The target is an AdoMet activation domain-containing protein from Desulfonema.

Target sequence: MEILKNIPIELTPREVMASLSQGKRDPSWMIEPAEKAVEMARDLWEPLIIYDWLRVDGVDGENVNVASDNPGHSVSLHMGPHAGLTEKAEMALVSINSIGEKLDEKVRELNQSGETLLGYLLDSVGVMALSKVGDAASALAEKEAEERGWGVGARLSPGSLVGWPVEGQHQLCGLLPMEKAGLELNSGGIIIPFKSASGFIGMGPEYKSAKVGSVCKFCMHKETCWRRKKNHGEQ

Starting nanobody: QVQLQESGGGLVQAGGSLRLSCVASGRSISTMQMVWFRQAPGKERKFVAAIRGELLFYAESVKGRFTISRDNAKNTVHLQMNSLKPEDTAVYYCHSIDYPSFEHYWGKGTQVTVSS

Predicted complex (target, then binder):
């Protein structure tokens, strides 16, 4: 088990505007507020990753059997109908990444003061910062797999993967001593601070990709995701 | 699978009211950020209002006139639009960010037309 802090986050106002406009031309009304939100956020985020390595002992139907070297450590994760995505795994990274609470505290202050556009943009910057900290966690898995001559699977999370509901956070996050990182899980399966995310990344010699991918084809949002385009990019 | 469907648009006279709804299917909106955007013909898409947990956000141009709310039991987000003005004429889009995946989803939009 390791805790990482001081993870660099590079985020530009253009990236913020592009994510909200679906890659279209940057809205002119957003330029100055987005610059302000990004500058403000740099003093507010508190990046952190807590992670550990699991042995993957196999897949049984919708369950993934995992073990840690720490005490009390065989768990059958109820991952749901797509548990087979991990059948090639011999090892996995379990992680939680967070940007802390300070940014959300500032968002609430801005909302209460009536600066709600800036608050919205700052909240959106926080979401993107959390994703970039998640990319650092994926890089840990990619590096470990590369050193072994292995590939990696996609990042899987309760509440994201079809058939793995948010309640699965209790099992997955329970594999980490969250309190040592100042993190906790409420009864509804929500990580505190709120801008925190869990992940499971399988690895092994039978995975073909060196890079952690997405599960768009198995995402609960597949039908409405704008990234899923019928014929764009075709010549 | 998550789908977003807007409804409640239409033609209304200035000073009137409309209530837009965005029904999400496939996932609970309680774990999502739900946003209304609008786009007038030939103009940029603009933020209108958002809800995340208990946090409410409004564009300055709609503050005091529009109210965003949600009904978790019906998996629906509403935009109550009062004191409508001709400049509120646009296609209104529902948008969501899914946690923890951080994927973005858009509805197809509903037309609001405010006549003077």
């Amino acid at each position: 088990m390791e805790i990482l802090k001081n993870i660099p986050i590079e985020l530009t106002p253009r990236e913020v505007m592009a994510s909200l406009s679906q890659g279209k031309r940057d809205p002119s009304w957003m330029i100055e507020p987005a610059e302000k939100a990004v500058e403000m956020a740099r003093d507010l985020w508190e990046p952190l990753i807590i992670y550990d390595w699991l042995r993957v002992d196999g897949v049984d139907g919708e369950n993934v059997n995992v073990a840690s070297d720490n005490p009390g450590h065989s768990v059958s994760l109820h991952m749901g109908p797509h548990a087979g995505l991990t059948e090639k795994a011999e090892m996995a990274l379990v992680s939680i990444n967070s940007i802390g609470e300070k940014l959300d505290e500032k968002v609430r202050e801005l909302n209460q003061s009536g600066e709600t556009l800036l608050g919205y943009l700052l909240d959106s910057v926080g979401v993107m910062a959390l994703s970039k900290v998640g990319d650092a966690a994926s890089a840990l898995a990619e590096k470990e797999a590369e050193e072994r001559g292995w590939g990696v699977g996609a990042r899987l999370s309760p509440g994201s993967l079809v058939g793995w509901p948010v309640e699965g956070q209790h099992q997955l996050c329970g594999l980490l001593p969250m309190e040592k990182a100042g993190l906790e899980l409420n009864s509804g399966g929500i990580i505190i601070p709120f801008k925190s995310a869990s992940g499971f990344i399988g690895m092994g010699p039978e995975y073909k990709s060196a890079k952690v991918g997405s599960v768009c084809k198995f995402c609960m949002h597949k039908e409405t995701c704008w990234r899923r385009k019928k014929n764009h990019g075709e010549q | 699978q998550v789908q977003l469907q807007e409804s409640g648009g239409g033609l209304v006279q200035a000073g009137g009211s409309l209530r837009l709804s965005c029904v999400a299917s496939g996932r609970s909106i309680s774990t999502m950020q739900m946003v209304w955007f609008r786009q007038a013909p030939g103009k940029e898409r603009k933020f209108v209002a958002a809800i995340r947990g208990e946090l409410l956000f409004y564009a300055e141009s709609v503050k005091g006139r529009f109210t965003i709310s949600r009904d978790n039991a019906k998996n629906t987000v509403h935009l109550q639009m009062n004191s409508l003005k001709p400049e509120d004429t646009a296609v209104y889009y529902c948008h969501s960010i899914d946690y923890p995946s951080f994927e973005h989803y858009w509805g197809k939009g509903t037309q609001v037309t405010v006549s003077s």

Nothing here has been tested at the bench: the structures and all effects on binding are computed predictions.

## Variant 1: L56N + E103S

Once L56N + E103S is made, the binder is predicted to grip the target more loosely than our baseline, the starting design. Numbering straight along each chain, we find Leu56 in CDR2, its backbone hydrogen-bonded to target Asn111, and Glu103 in CDR3, with no stable partner. The variant cannot be placed reliably on the target, so we cannot tell what gives way or which substitution is responsible.

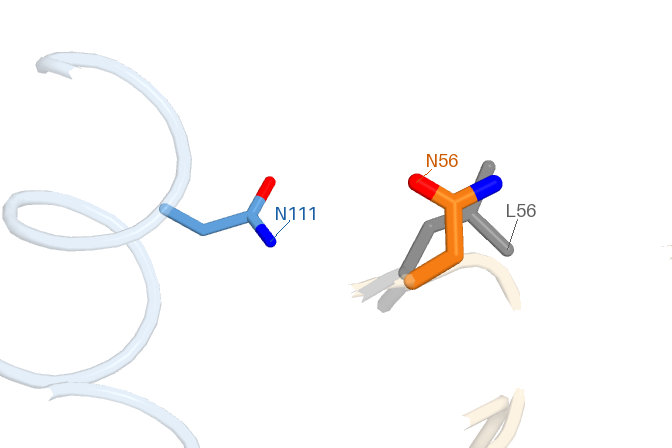
L56N beside target Asn111, laid onto the baseline's pose, with the old side chain gray, the new one orange and the target blue. Throughout, dashed lines are the polar contacts of just the one model drawn; the description keeps to bonds found in a majority of the models.

## Variant 2: F102Y + H104K

Predicted affinity after F102Y + H104K is reduced. In the baseline's CDR3, Phe102 rests against target Val127, Leu130 and Ala197, while His104 grazes target Ser19 and Cys225. A hydroxyl may be unwelcome on that nonpolar patch, but a positive charge arrives at the same time, and the new pose is uncertain.

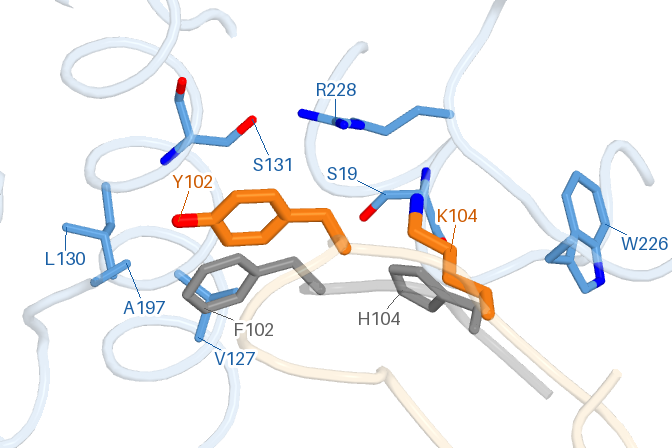
F102Y + H104K, with target residues including Ser19, Val127, Leu130 and Ala197.

## Variant 3: E103F

Computationally, the binder carrying E103F binds less favorably than the baseline. We are trading a charged CDR3 side chain for a large aromatic one. Since Glu103 has no lasting contact to lose and the variant has no dependable pose, the contacts do not explain this result.

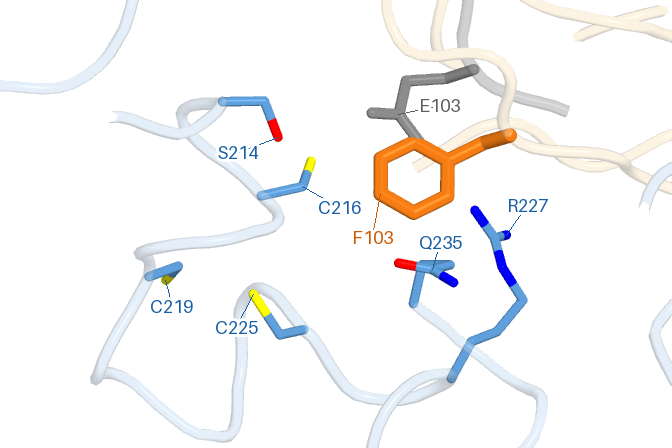
E103F, with target residues including Cys216, Cys219, Cys225 and Arg227.

## Variant 4: P100V + S101L

With P100V + S101L in place, we expect a looser grip than the baseline's. In CDR3, Pro100 lies against target Gly159, and Ser101 just brushes target Ser160. Proline restricts the backbone, so removing it may unsettle the loop. That remains a guess, because the leucine could also be responsible and the new arrangement is unresolved.

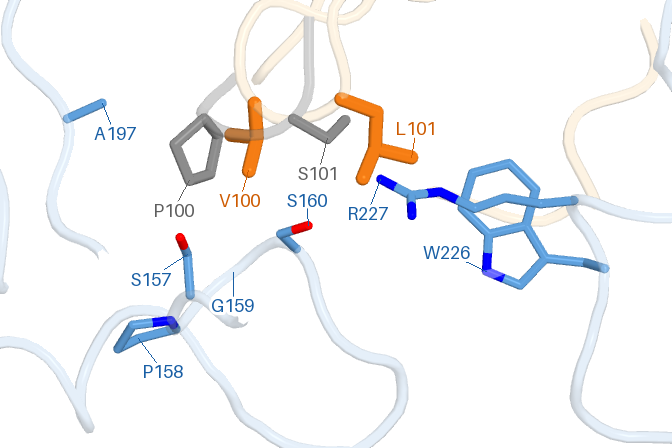
P100V + S101L, with target residues including Pro158, Gly159 and Ser160.

## Variant 5: L55Y

After L55Y, modelled affinity falls. Leu55 in CDR2 leans on target Arg108, whose long side chain offers some hydrocarbon surface. Tyrosine may be too bulky or rigid for the same fit, though we have no trustworthy pose in which to check.

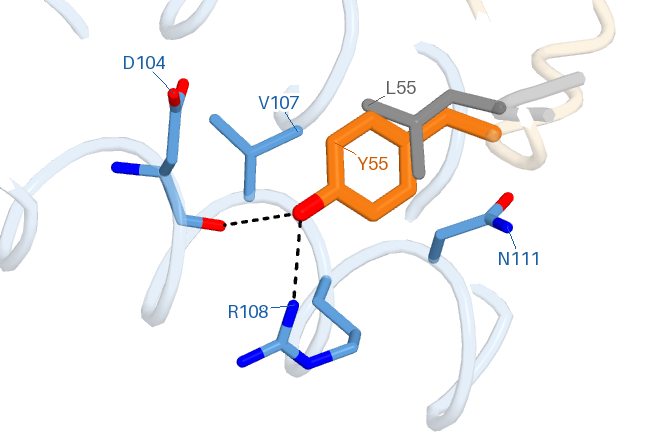
L55Y, with target Asp104, Val107, Arg108 and Asn111.

## Variant 6: A59R

In the calculation, the binder carrying A59R compares unfavorably with the baseline. Ala59 in CDR2 makes only glancing contact with target Thr116. A long, charged arginine may be hard to accommodate where a methyl group sits, but its position is too uncertain to show a clash.

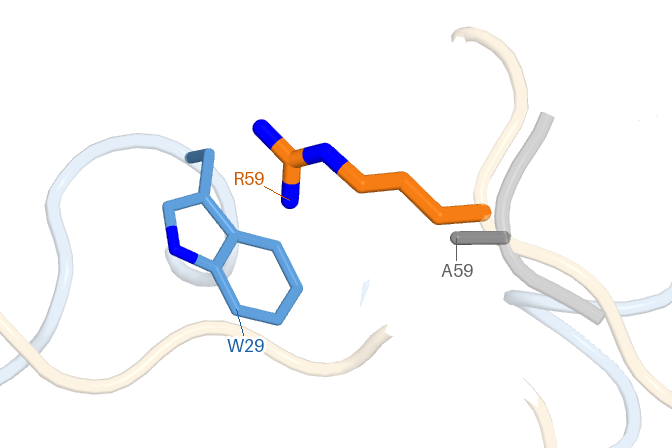
A59R, with target Trp29.

## Variant 7: L56T + H104Y

Make L56T + H104Y, and the predicted hold is weaker than the baseline's. Threonine branches right beside the CDR2 backbone that bonds to target Asn111, while tyrosine enlarges the CDR3 side chain that skims target Ser19 and Cys225. Either could disturb the fit, and no clear binding mode emerges to help us separate them.

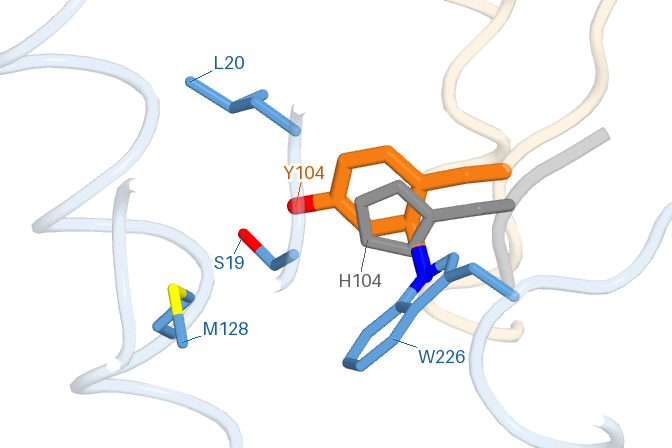
H104Y, with target Ser19, Leu20, Met128 and Trp226.

## Variant 8: F57W

Computed affinity after F57W is lower. Phe57 in CDR2 nestles among target Val107, Gly119, Tyr120 and Asp123, on a helical surface where the glycine leaves room for a ring. Tryptophan plausibly outgrows that space, although the variant's placement is too doubtful to confirm it.

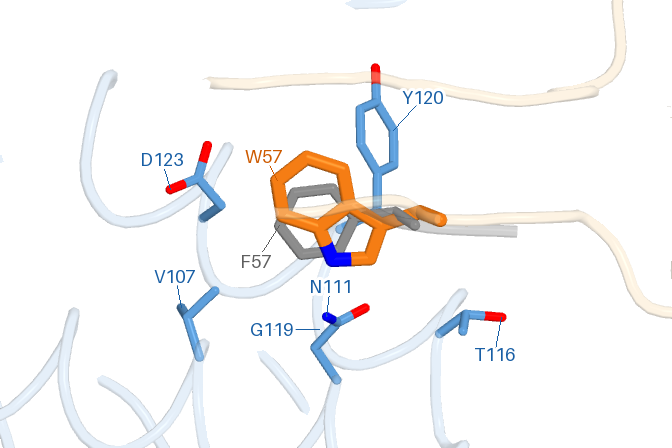
F57W, with target residues including Val107, Gly119, Tyr120 and Asp123.

## Variant 9: L56Y + Y105F

As modelled, the binder carrying L56Y + Y105F binds less well than the baseline. It adds a ring beside the backbone bond to target Asn111 and removes the hydroxyl from CDR3's Tyr105, which scarcely reaches target Cys219. With no settled pose, the cause is unclear. Each replacement of Leu56 has come with a second substitution, so we cannot call that leucine essential. Our baseline is still the starting design.

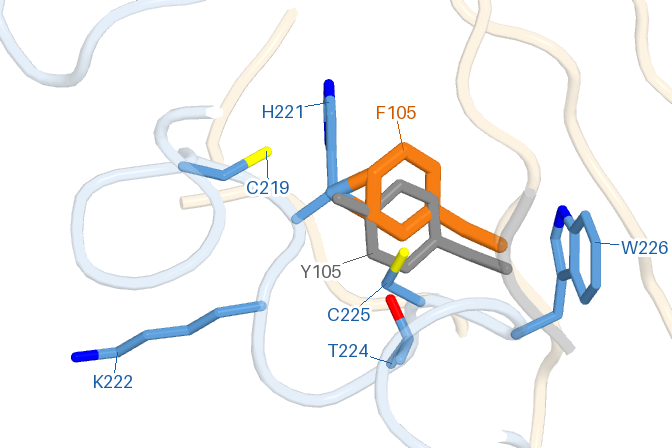
Y105F, with target residues including Cys219, His221 and Trp226.

## Variant 10: I97L

Once I97L is made, the binder is predicted to grip far more tightly than the baseline. Ile97 in CDR3 hardly meets target Val127, whereas leucine packs against it. Over in CDR1, Arg27 gains contact with target Ser160, and Gln33 now lies against target Tyr120 and hydrogen-bonds to target Ser124.

Notice that the side chain keeps its size and only moves its branch point. The likely lesson is one of shape: a better fit at Val127 may help the neighboring loop seat itself. This variant becomes the baseline.

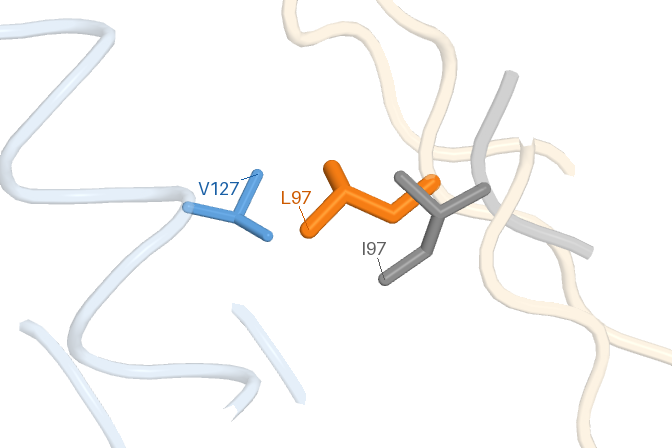
I97L, with target Val127.

## Variant 11: Y99K

Predicted affinity after Y99K is sharply reduced. Tyr99 in CDR3 covers target Val127, Leu130 and Phe194. Lysine keeps only the packing on Leu130 and hydrogen-bonds to the target backbone at Phe194 and Ser196. Elsewhere, binder Phe102 and Glu103 pick up target Met128 and Cys216, respectively, while framework Lys63 loses its bond to target Gly114.

The new contacts apparently cannot repay the cost of putting a charge on a hydrophobic patch. We keep the baseline.

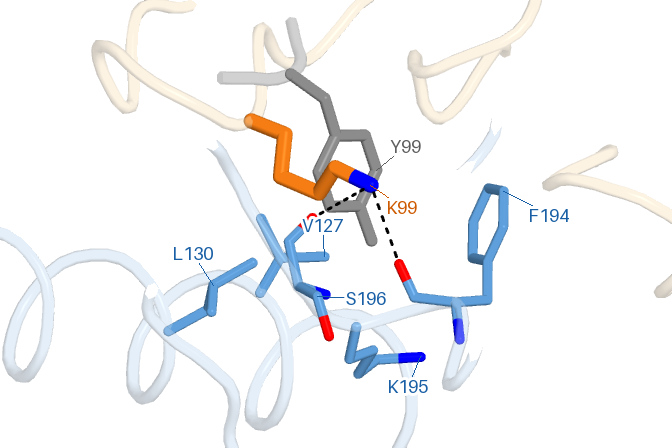
Y99K, with target Val127, Leu130, Phe194, Lys195 and Ser196.

## Variant 12: R27Y + Y99I

Computationally, the binder carrying R27Y + Y99I binds more favorably than the baseline. In CDR1, Arg27 contacts target Gly159 and Ser160 and bonds to the Gly159 backbone. Tyrosine bonds to the Ser160 backbone instead and extends to target Val162. In CDR3, isoleucine gives up target Leu130 but, unlike lysine, retains the packing on Val127 and Phe194.

Binder Ser28 also gains a backbone-to-backbone hydrogen bond with target Gly159, and binder Asp98 bonds to target Ser160. Against that, binder Phe47, Lys63 and Pro100 lose contact with target Leu117, Gly114 and Ser160, respectively. A better hold on the target's Gly159 loop may explain the gain, but we cannot credit either substitution alone. Both go forward.

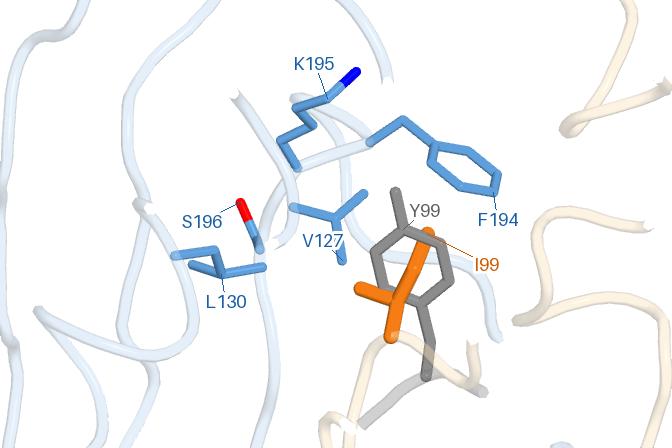
Y99I, with target Val127, Leu130, Phe194, Lys195 and Ser196.

## Variant 13: Y58M

With Y58M in place, the expected grip is about the same as the baseline's. Tyrosine and methionine both hydrogen-bond to target Thr116 through the CDR2 backbone, which may be why the exchange matters so little. Binder Phe47 regains target Leu117 and binder Arg52 packs against target Asp123, without evident benefit. We leave Tyr58 as it is.

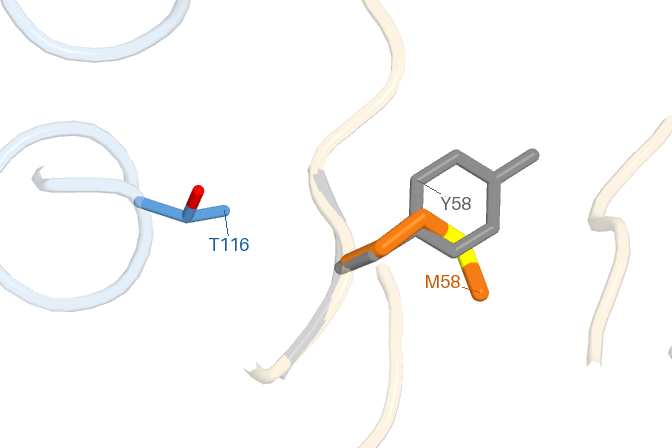
Y58M, with target Thr116.

## Variant 14: D98K

After D98K, modelled affinity drops steeply. Asp98 in CDR3 hydrogen-bonds to target Ser160, while the longer, oppositely charged lysine bonds to the backbone of target Gly159. Binder Ser28 loses its own bond to that glycine, and binder Gln33 loses its bonds to target Asp123 and Ser124.

So a CDR3 substitution seems to unseat CDR1. Added packing of binder Phe47 on target Leu117 and binder Phe102 on target Val127 does not compensate, and Asp98 stays.

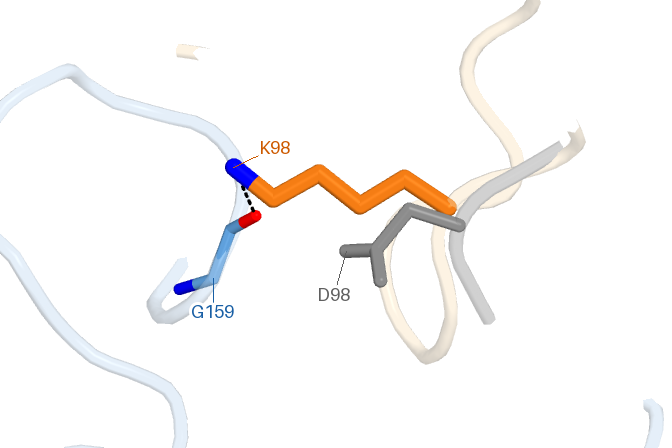
D98K, with target Gly159 and the old binder laid onto the new pose.

## Variant 15: F102L

In the calculation, the binder carrying F102L binds far less favorably than the baseline. By now, Phe102 in CDR3 spans target Leu130, Ser131, Gly134, Arg155 and Ala197. Leucine is also hydrophobic, so the result suggests that the ring's breadth and flatness matter, although we lack a reliable pose to see what is lost. We retain phenylalanine.

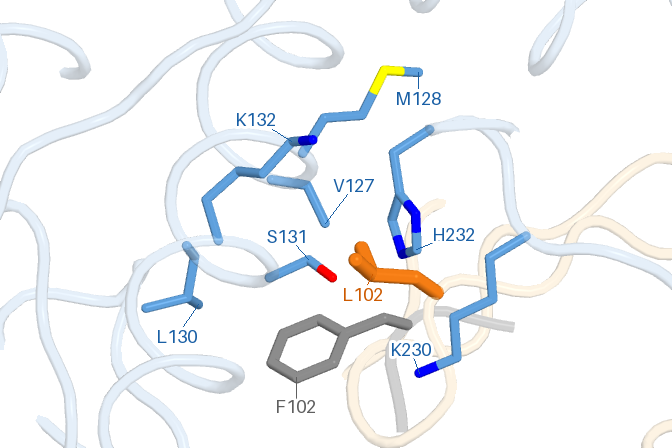
F102L laid onto the baseline's pose, with target residues including Val127, Met128, Leu130 and Ser131.

## Variant 16: S30L

Once S30L is made, the predicted grip is much tighter than the baseline's. Ser30 in CDR1 sits at the fringe of target Val166, Ile190 and Phe194, all nonpolar. Leucine reaches out to pack on Val166, probably burying surface that a small, polar serine cannot cover.

Binder Phe102 shifts from target Leu130 onto Val127 and Met128. Target Gln22 now hydrogen-bonds to binder His104 in place of Arg45, and binder Lys46 leaves target Trp29. We carry S30L forward.

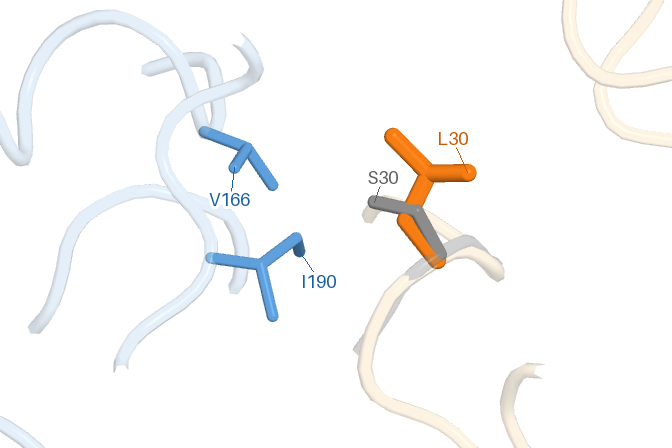
S30L, with target Val166 and Ile190.

## What the predictions favor

The best design overall is R27Y + S30L + I97L + Y99I, predicted to bind far better than the start, with a confidently modelled interface.

Final sequence: QVQLQESGGGLVQAGGSLRLSCVASGYSILTMQMVWFRQAPGKERKFVAAIRGELLFYAESVKGRFTISRDNAKNTVHLQMNSLKPEDTAVYYCHSLDIPSFEHYWGKGTQVTVSS

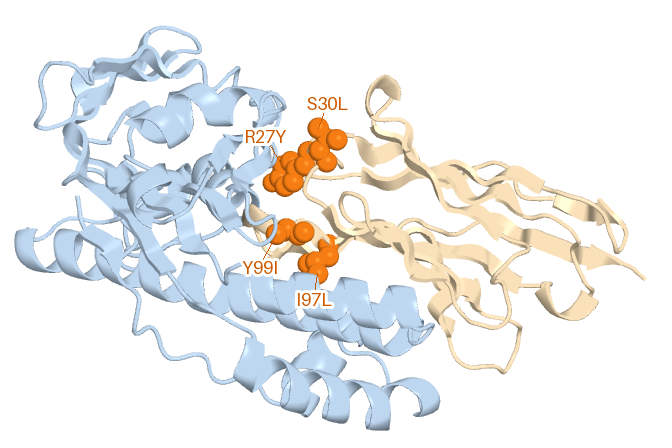
The final complex, with the target pale blue, the binder pale orange and the side chains that differ from the start as orange spheres.

So what does this target want? The predictions favor well-fitted hydrophobic side chains around its Val127 and Phe194: leucine at binder position 97, a residue such as isoleucine or tyrosine at 99, and phenylalanine at 102. They also favor leucine at binder position 30, to reach target Val166.

Around that packing, they favor preserving the hydrogen bonds. Binder Tyr27, Ser28 and Asp98 hold the target loop at Gly159 and Ser160, while binder Gln33 engages target Asp123 and Ser124. Binder Phe47 and Phe57 lie against target Tyr120, and binder Arg52 forms salt bridges with target Asp104 and Asp123, though of those three binder residues only Phe57 has been varied.

The predictions argue against lysine at binder positions 98 and 99, leucine at 102, and the bulkier replacements tried at 55, 57, 59 and 103, whereas 58 tolerates methionine. The clearest predicted gains come where a side chain only just meets a nonpolar patch and its replacement is shaped to close the gap.